Reshaping an antibody Fv against a HicB family antitoxin

The target was a toxin-antitoxin system HicB family antitoxin from Actinomycetes, possibly a single domain of it: MSKAVGTPRLADRFSYSVSYSTDDGSFVATVAEFPSLSWIAEERRAAEDGLVAVVEEVLLDMEHSGESVPQPFGERVFSGKFNLRLPTSLHRELALRAEREHQSLNTVVVSLLSRRT

The starting binder was this antibody Fv: VH: DVQLQESGPSLVKPSQTLSLTCSVTGDSKTSGFSSWIRKFPGNRLEYMGYVLSKGSTDYNPSLKSRISITRDTSKNQYYLDLNSVTTEDTATYYCANGLPAYWGQGTLVTVSA VL: DIVLTQSPATLSVTPGNSVSLSCRASQSINDQLHWYQQKSHESPRLLIKYVSSRVSGIPSRFRGRGRGTRFRLSINSVETEDFGMYFCQQLISGPLTFGGGTKLEIK

A model of the two together, with the target as the first chain:
């Protein structure tokens, strides 16, 4: 097992995903920070490697054009707080549930979201 | 910037192997895609395949049984070998880098008895 | 393989007029399409990246649009240096494939 030496290149720090697509009959790589980019290949490793190479090219192009590059998601800080807007009927349903269960609205919402994630 | 130059024979006989070299000069800031592309008489371009800096290759299925693209990182070169050529392989061959942003000048290869 | 079909094969235009070149993909390629220009006795030149992003130095009269399977390259007020071949290329899957090309020629 080789030891890490320094910081990986920026292209390697983005949030890559590879999944098999039955529609395409192949592996599809995507990267969260560049949602318009994907790469399709017959093998999982080839799909990821191809997309990393595309991202490297895009980063070089952005550097030469003076464009700002996105920050990798894994390097961002999330507070856990955000504003939520709901349809009024859903808001009422959640408030009624919170009342029946003797819990805060926030707790009910977090509980329901946790079940689905 | 990056400059690419093709080298190799301009005439090859049918059934032989066409071997070309791409020499890459300039910055080491090149894309991982090292590719070969050819242009047939009649102005049709065909992407032949690539080799990535990590060694992975991908070839045009029409050529998959006959093509090999390899690289030598110590020499900043990569190579095309196309086996069992016919007159239909007569074309201008380009090496290219990026997807692709950088192209060589091209070298005409004629396949003729 | 992803097939790109370019039309028309040849487009004759008087300088000063505007044209539009078509590229159609056999399956969705999202926005992963490049446009190239190739003049006589020259190597291809990358004009537009990812459907609509002009490469540095490319005049604003070149504009790309489209998404999914249908793409167009527009050239407003064609100039004499614009004549030559134009190719689209998909970049979503290896091997990367080109369209058959459109020849832009003087009318």
């Amino acid at each position: 097992m080789s030891k890490a030496v320094g910081t990986p290149r920026l292209a390697d720090r983005f949030s890559y995903s590879v999944s098999y697509s039955t529609d395409d009959g192949s592996f599809v790589a995507t990267v969260a920070e560049f949602p318009s980019l994907s790469w399709i290949a017959e093998e999982r490793r080839a799909a990821e490697d191809g997309l990393v190479a595309v991202v490297e090219e895009v980063l070089l192009d952005m550097e030469h054009s003076g464009e700002s590059v996105p920050q990798p998601f894994g390097e961002r800080v999330f507070s856990g707080k955000f504003n939520l807007r709901l349809p009024t009927s859903l808001h009422r349903e959640l408030a009624l549930r919170a009342e029946r269960e003797h819990q805060s609205l926030n707790t009910v919402v977090v509980s329901l979201l946790s079940r689905r994630t | 910037d990056v400059q690419l130059q093709e080298s190799g024979p301009s005439l090859v006989k049918p059934s032989q192997t066409l071997s070309l070299t791409c020499s890459v000069t300039g910055d080491s800031k090149t894309s991982g895609f090292s590719s070969w592309i050819r242009k047939f008489p009649g102005n049709r371009l065909e992407y032949m395949g690539y080799v990535l800096s990590k060694g992975s290759t991908d070839y045009n299925p029409s050529l998959k049984s006959r093509i090999s693209i390899t690289r030598d990182t110590s020499k900043n070169q990569y190579y095309l070998d196309l086996n069992s050529v016919t007159t239909e392989d007569t074309a201008t061959y380009y090496c290219a880098n990026g997807l692709p942003a950088y192209w060589g000048q091209g070298t005409l290869v004629t396949v003729s008895a | 393989d992803i097939v790109l079909t370019q039309s028309p094969a040849t487009l004759s235009v008087t300088p000063g007029n505007s044209v539009s070149l078509s590229c159609r993909a056999s399956q969705s390629i999202n926005d992963q399409l490049h446009w190239y220009q190739q003049k006589s006795h020259e190597s291809p030149r990358l004009l537009i990246k990812y459907v609509s992003s002009r490469v540095s130095g490319i005049p604003s009269r070149f504009r790309g649009r489209g998404r999914g399977t249908r793409f167009r390259l527009s050239i407003n007020s064609v100039e004499t240096e614009d004549f030559g071949m134009y190719f689209c290329q998909q970049l979503i899957s290896g091997p990367l494939t080109f369209g058959g090309g459109t020849k832009l020629e003087i009318k």

The site spanned a target helix, with acidic Asp49, Glu56, Glu57 and Asp61 around nonpolar Ala53, Val54, Val58 and Leu60, and a neighboring loop and strand running from Ser36 to Ile40. Binder residues are labeled VH or VL and numbered sequentially along each chain, and unlabeled residues are the target's. Every structure and outcome was computed, with nothing measured. Each candidate was compared with its parent, the best design up to that point.

The first candidate was VH K29P + VL L96Y. VH Lys29 had only grazed Leu60 and Glu63, while VL Leu96 lay against Trp39. It ranked lower, and no reliable pose emerged. Tyrosine may have crowded the tryptophan, or proline may have distorted the VH loop.

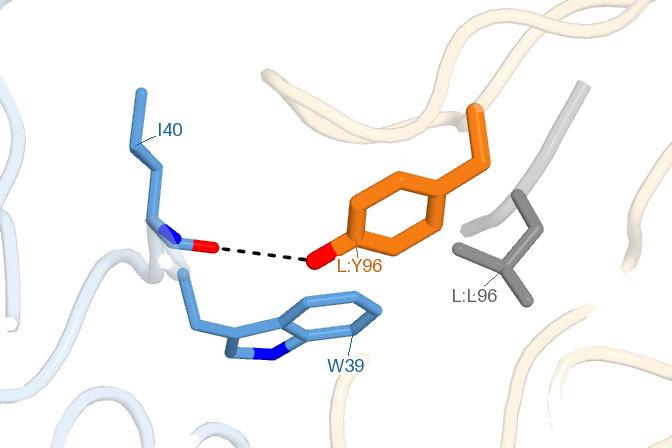
VL L96Y beside Trp39 and Ile40, with the old side chain gray, the new one orange and target residues blue. Throughout, dashed lines are the polar contacts of just the one model drawn; a bond that most other predictions lack is treated as absent in the text.

Next came VH L52Y + VL I92F. VH Leu52 rested on Asp49 and Ala53, and VL Ile92 on Ser38 and Ile40, with a backbone hydrogen bond to the latter. This pair was predicted to bind far more weakly. Its placement was uncertain, so we can only suspect that at least one aromatic ring was too bulky.

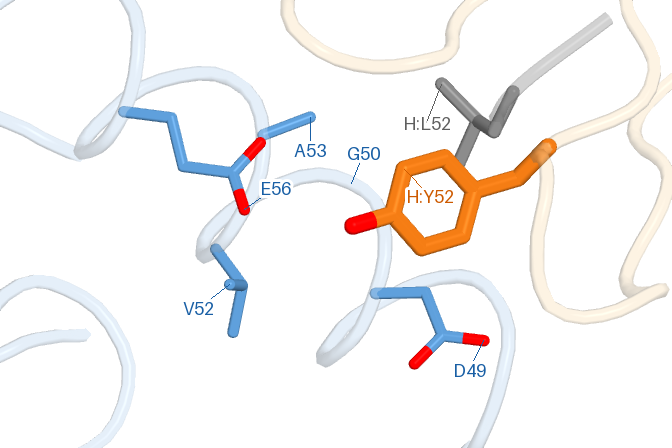
VH L52Y with Asp49, Gly50, Ala53 and Glu56.

In VH P100L + VL N30G, the proline had no lasting target contact and the asparagine merely brushed Ser36 and Ser38. The ranking hardly moved. Neither replacement engaged the target, consistent with both positions being peripheral.

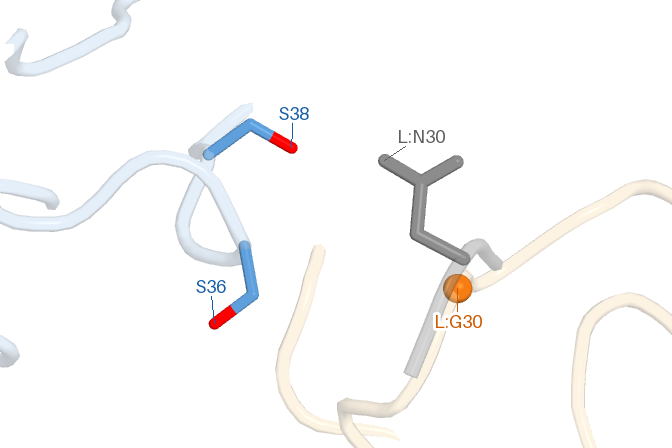
VL N30G near Ser36 and Ser38.

VL D31L + I92L changed an aspartate that stood clear of the target and the isoleucine on Ser38 and Ile40. Predicted binding stayed about level. VL Leu31 skimmed Ser36, and VL Leu92 still met Ile40 but lacked the backbone bond. Elsewhere, VL Tyr50 left Val58 and VL Ser93 lost its bond to Ile40, while VH Tyr50 and VH Leu99 gained contact with Trp39, perhaps compensating.

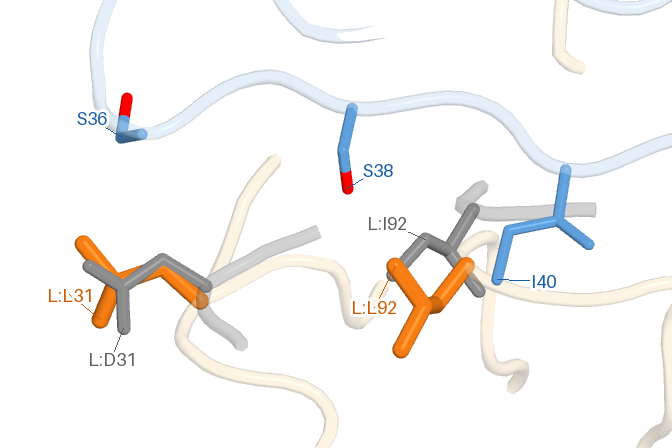
VL I92L and VL D31L with Ser36, Ser38 and Ile40.

VH S56G + VL S93Y replaced serines that hydrogen-bonded to Asp49 and the Ile40 backbone, respectively. The candidate ranked alongside its parent. The glycine made no contact, and the tyrosine leaned on Ile40. Either those bonds mattered little or the new packing offset their loss.

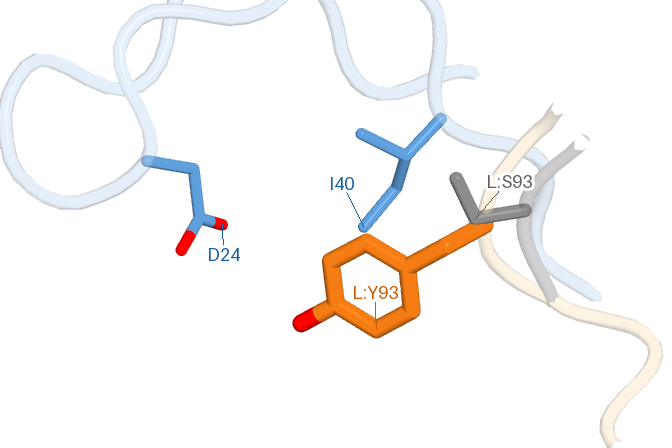
VL S93Y with Asp24 and Ile40.

With VH D58F + VL L91D, the edits fell on an aspartate without stable target contact and a leucine at the fringe of Ser38 and Trp39. They were predicted to destabilize the complex severely. No dependable pose was found. A charge near Trp39 could have been costly, but the phenylalanine might equally have been responsible.

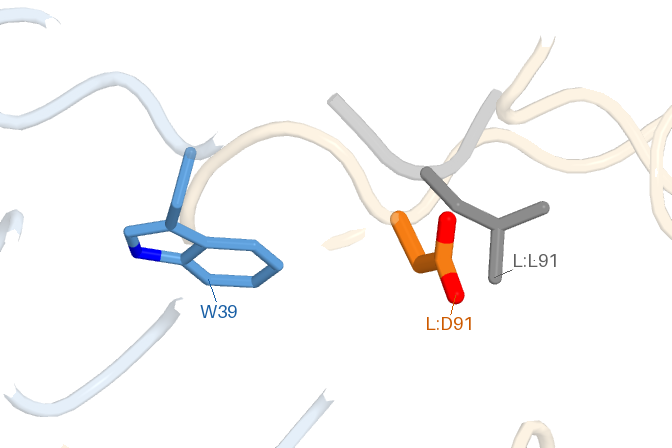
VL L91D next to Trp39.

Then came VH G32P + VL L91S. The glycine lightly touched Glu56, and the leucine again sat near Ser38 and Trp39. This candidate ranked far higher and became the parent. VH Pro32 packed against Glu56, while VL Ser91 remained marginal. VH Leu99 reached Trp39 as VH Phe33 left it, and VH Leu52 and VH Ser56 let go of Asp49. Proline plausibly stiffened the loop and offered the helix a nonpolar surface, though the serine may have contributed too.

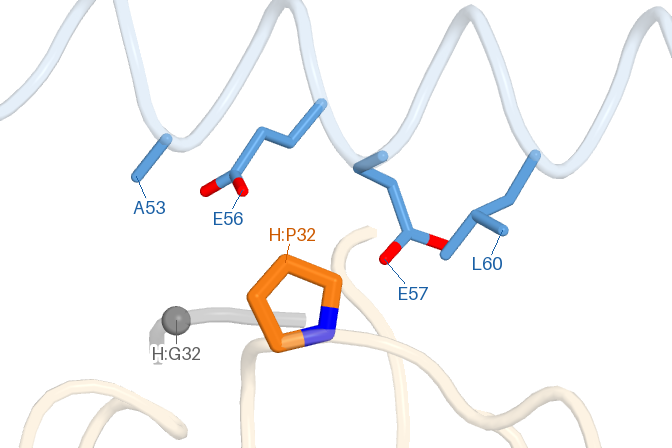
VH G32P with Ala53, Glu56, Glu57 and Leu60.

On that parent, VH G98R + VL N30G replaced a glycine just within reach of Glu57 and an asparagine now hydrogen-bonded to Ser38. The result was predicted to bind more tightly, and both edits were kept. VH Arg98 lay along Glu57 and Leu60 and formed salt bridges with Glu57 and Asp61, while VL Gly30 made no contact. VH Pro32 gained Leu60, and VH Phe33 and VH Leu52 regained Trp39 and Asp49, although VH Lys29, Ser31 and Leu99 lost contacts. Since VL N30G had appeared in a neutral pair earlier, arginine was the likelier contributor, its long, positive side chain suiting this partly nonpolar, acidic patch.

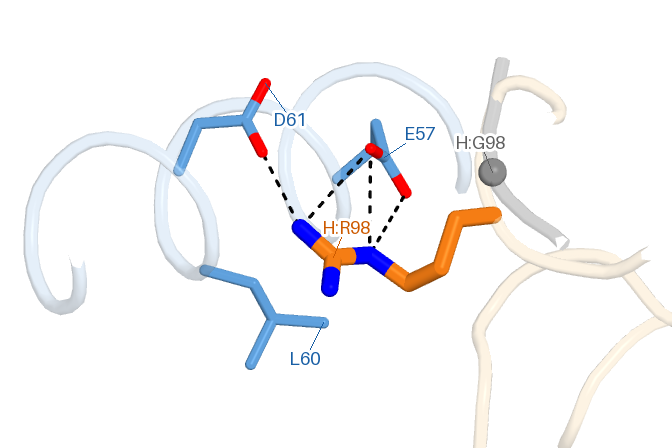
VH G98R with Glu57, Leu60 and Asp61.

VH K29I + VL D31T altered a lysine now off the target and an aspartate that grazed Ser36. The pair was predicted to stabilize the complex and was carried forward. The isoleucine stayed away from the target, the threonine still only grazed Ser36, and the VH Arg98 salt bridges disappeared. The contacts did not explain this gain.

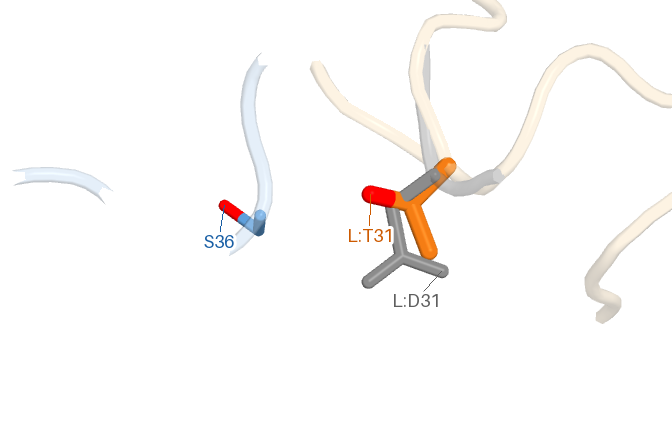
VL D31T beside Ser36.

For VH L99K + VL S91E, the leucine had been lying on Glu57, and the serine was loosely near Ser38, Trp39 and Val54. Predicted binding was essentially unchanged, so the parent stayed. VH Lys99 made salt bridges with Glu57 and Asp61 and a backbone hydrogen bond to Glu57, which VH Phe33 also reached. However, VL Glu91 brought its own negative charge near Glu57. Attraction and repulsion may have canceled.

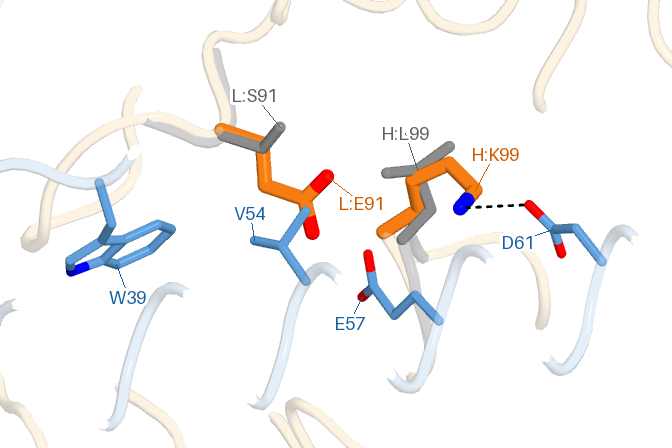
VH L99K and VL S91E with Trp39, Val54, Glu57 and Asp61.

VL Y50E + I92Q exchanged the tyrosine covering Leu37 and Val58 and the isoleucine holding Ile40. It ranked much lower. VL Gln92 preserved both the packing and the backbone bond and, like VL Gln32, gained a hydrogen bond to Ser38. VL Glu50 scarcely reached Leu37. The probable cost was trading a ring on a hydrophobic patch for an acid near an acidic helix.

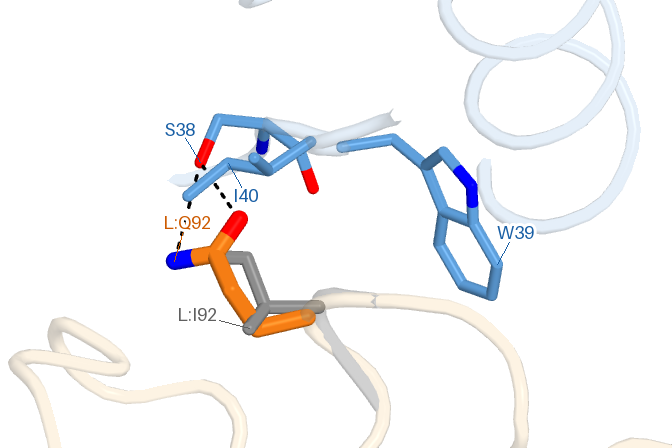
VL I92Q with Ser38, Trp39 and Ile40.

VH F33I + VL Q32N shortened two side chains. The phenylalanine spanned Trp39, Ala53 and Val54, and the glutamine lay on Leu37 while bonding to the Ser38 backbone. Much weaker binding was predicted. VH Ile33 met Ala53 and Glu57, with a backbone bond to the latter, but missed Trp39 and Val54. VL Asn32 only brushed the target loop, and VH Ser53 lost a hydrogen bond to Glu56. Both replacements seemed to lack reach.

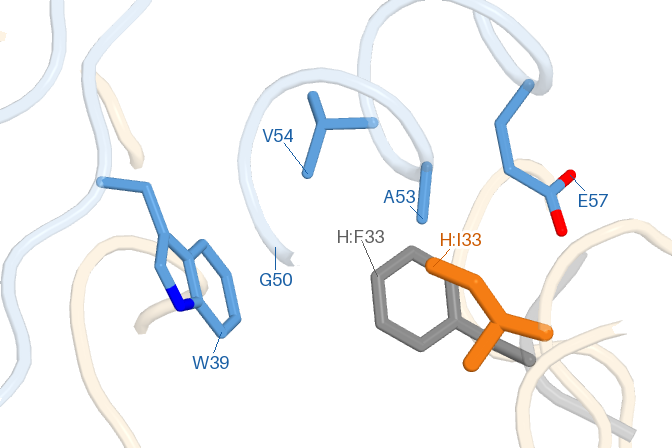
VH F33I with Trp39, Gly50, Ala53, Val54 and Glu57.

VL T31D + Q32R restored aspartate at the edge of Ser36 and replaced that same glutamine on Leu37 and Ser38. The candidate fell far below its parent in rank. VL Asp31 remained marginal, while VL Arg32 kept Leu37 and hydrogen-bonded to Ser38 and the Ser36 backbone. But VL Tyr50 lost Val58, and VL Ser93 lost its bond to Ile40. The longer arginine may have displaced its neighbors, though the reversion could share the blame.

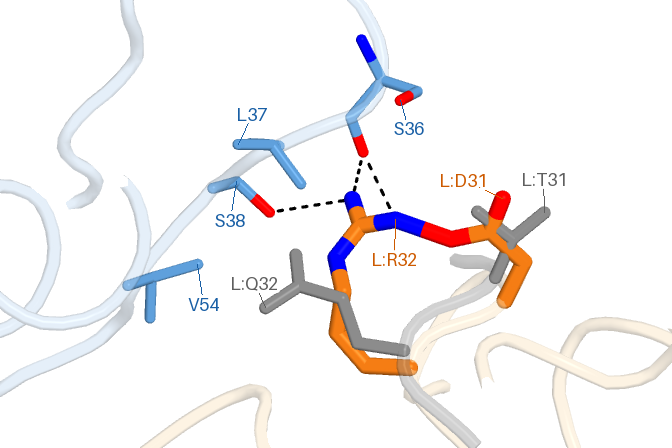
VL Q32R and VL T31D with Ser36, Leu37, Ser38 and Val54.

In VH R98K + VL I92R, the arginine had rested on Leu60 and the isoleucine on Ile40. Neither tighter nor weaker binding was predicted. VH Lys98 only skimmed Glu57 and Leu60. VL Arg92 gave up packing on Ile40, but kept the backbone bond and added one to Ser38, which may have balanced the losses.

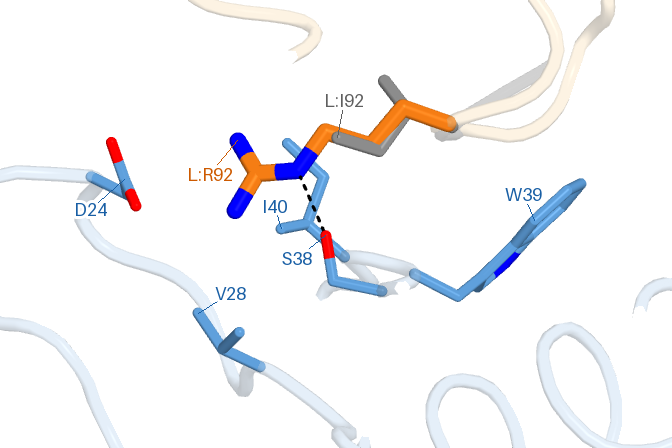
VL I92R with Asp24, Val28, Ser38, Trp39 and Ile40.

VH Y50K + L52I changed a tyrosine lightly touching Trp39 and the leucine on Asp49 and Ala53. This was predicted to destabilize the complex greatly. VH Lys50 hardly reached Glu57, and VH Ile52 left the target. VH Pro32 lost Glu56 and Glu57, and VH Phe33 shifted from Trp39 toward Glu57, although VL Gln32 gained packing on Ser38. The original pair probably helped seat the neighboring loop on the helix.

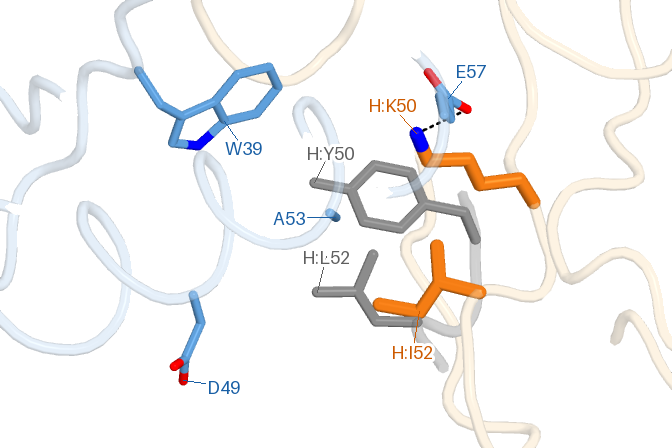
VH L52I and VH Y50K with Trp39, Asp49, Ala53 and Glu57.

The best design overall carried VH K29I + G32P + G98R and VL N30G + D31T + L91S. It ranked far higher than the start, with a confidently predicted interface.

Its sequence was: VH: DVQLQESGPSLVKPSQTLSLTCSVTGDSITSPFSSWIRKFPGNRLEYMGYVLSKGSTDYNPSLKSRISITRDTSKNQYYLDLNSVTTEDTATYYCANRLPAYWGQGTLVTVSA VL: DIVLTQSPATLSVTPGNSVSLSCRASQSIGTQLHWYQQKSHESPRLLIKYVSSRVSGIPSRFRGRGRGTRFRLSINSVETEDFGMYFCQQSISGPLTFGGGTKLEIK

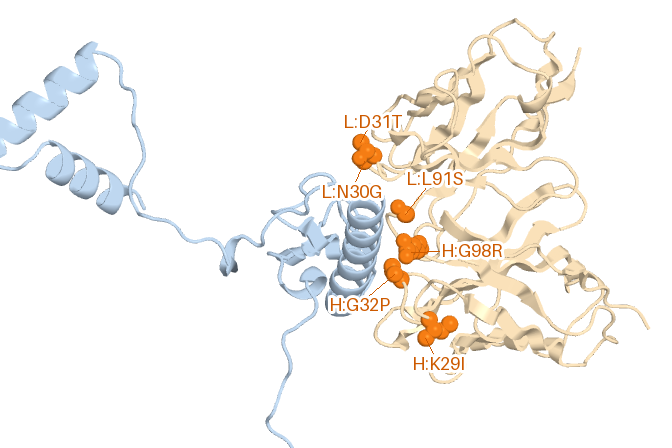
The whole final complex, with the target pale blue, the binder pale orange and side chains that differ from the start as orange spheres.

So what did this target want? Edits always came in pairs, so the lessons for single positions are inferences. The predictions favored nonpolar cover for the helix and Trp39: proline at VH 32, phenylalanine at VH 33, leucine at VH 52 and VL 96, and tyrosine at VL 50, with tyrosine at VH 50 in support. They favored arginine at VH 98 on Leu60, though lysine was tolerated, and small serine at VL 91. Along the target loop and strand, they favored glutamine at VL 32 and a backbone bond from VL 92 to Ile40, where the binder's side chain could vary. VL Lys49 paired with Asp61 in both the starting and final models.

They argued against losing the rings at VH 33, VH 50 or VL 50, resizing VL Gln32, introducing aromatics at VH 52, VL 92 or VL 96, and placing acids at VL 50 or VL 91. Extra hydrogen bonds and salt bridges did not reliably raise the rank, and candidates that gave up the packing on Trp39 or Val58 often ranked much lower.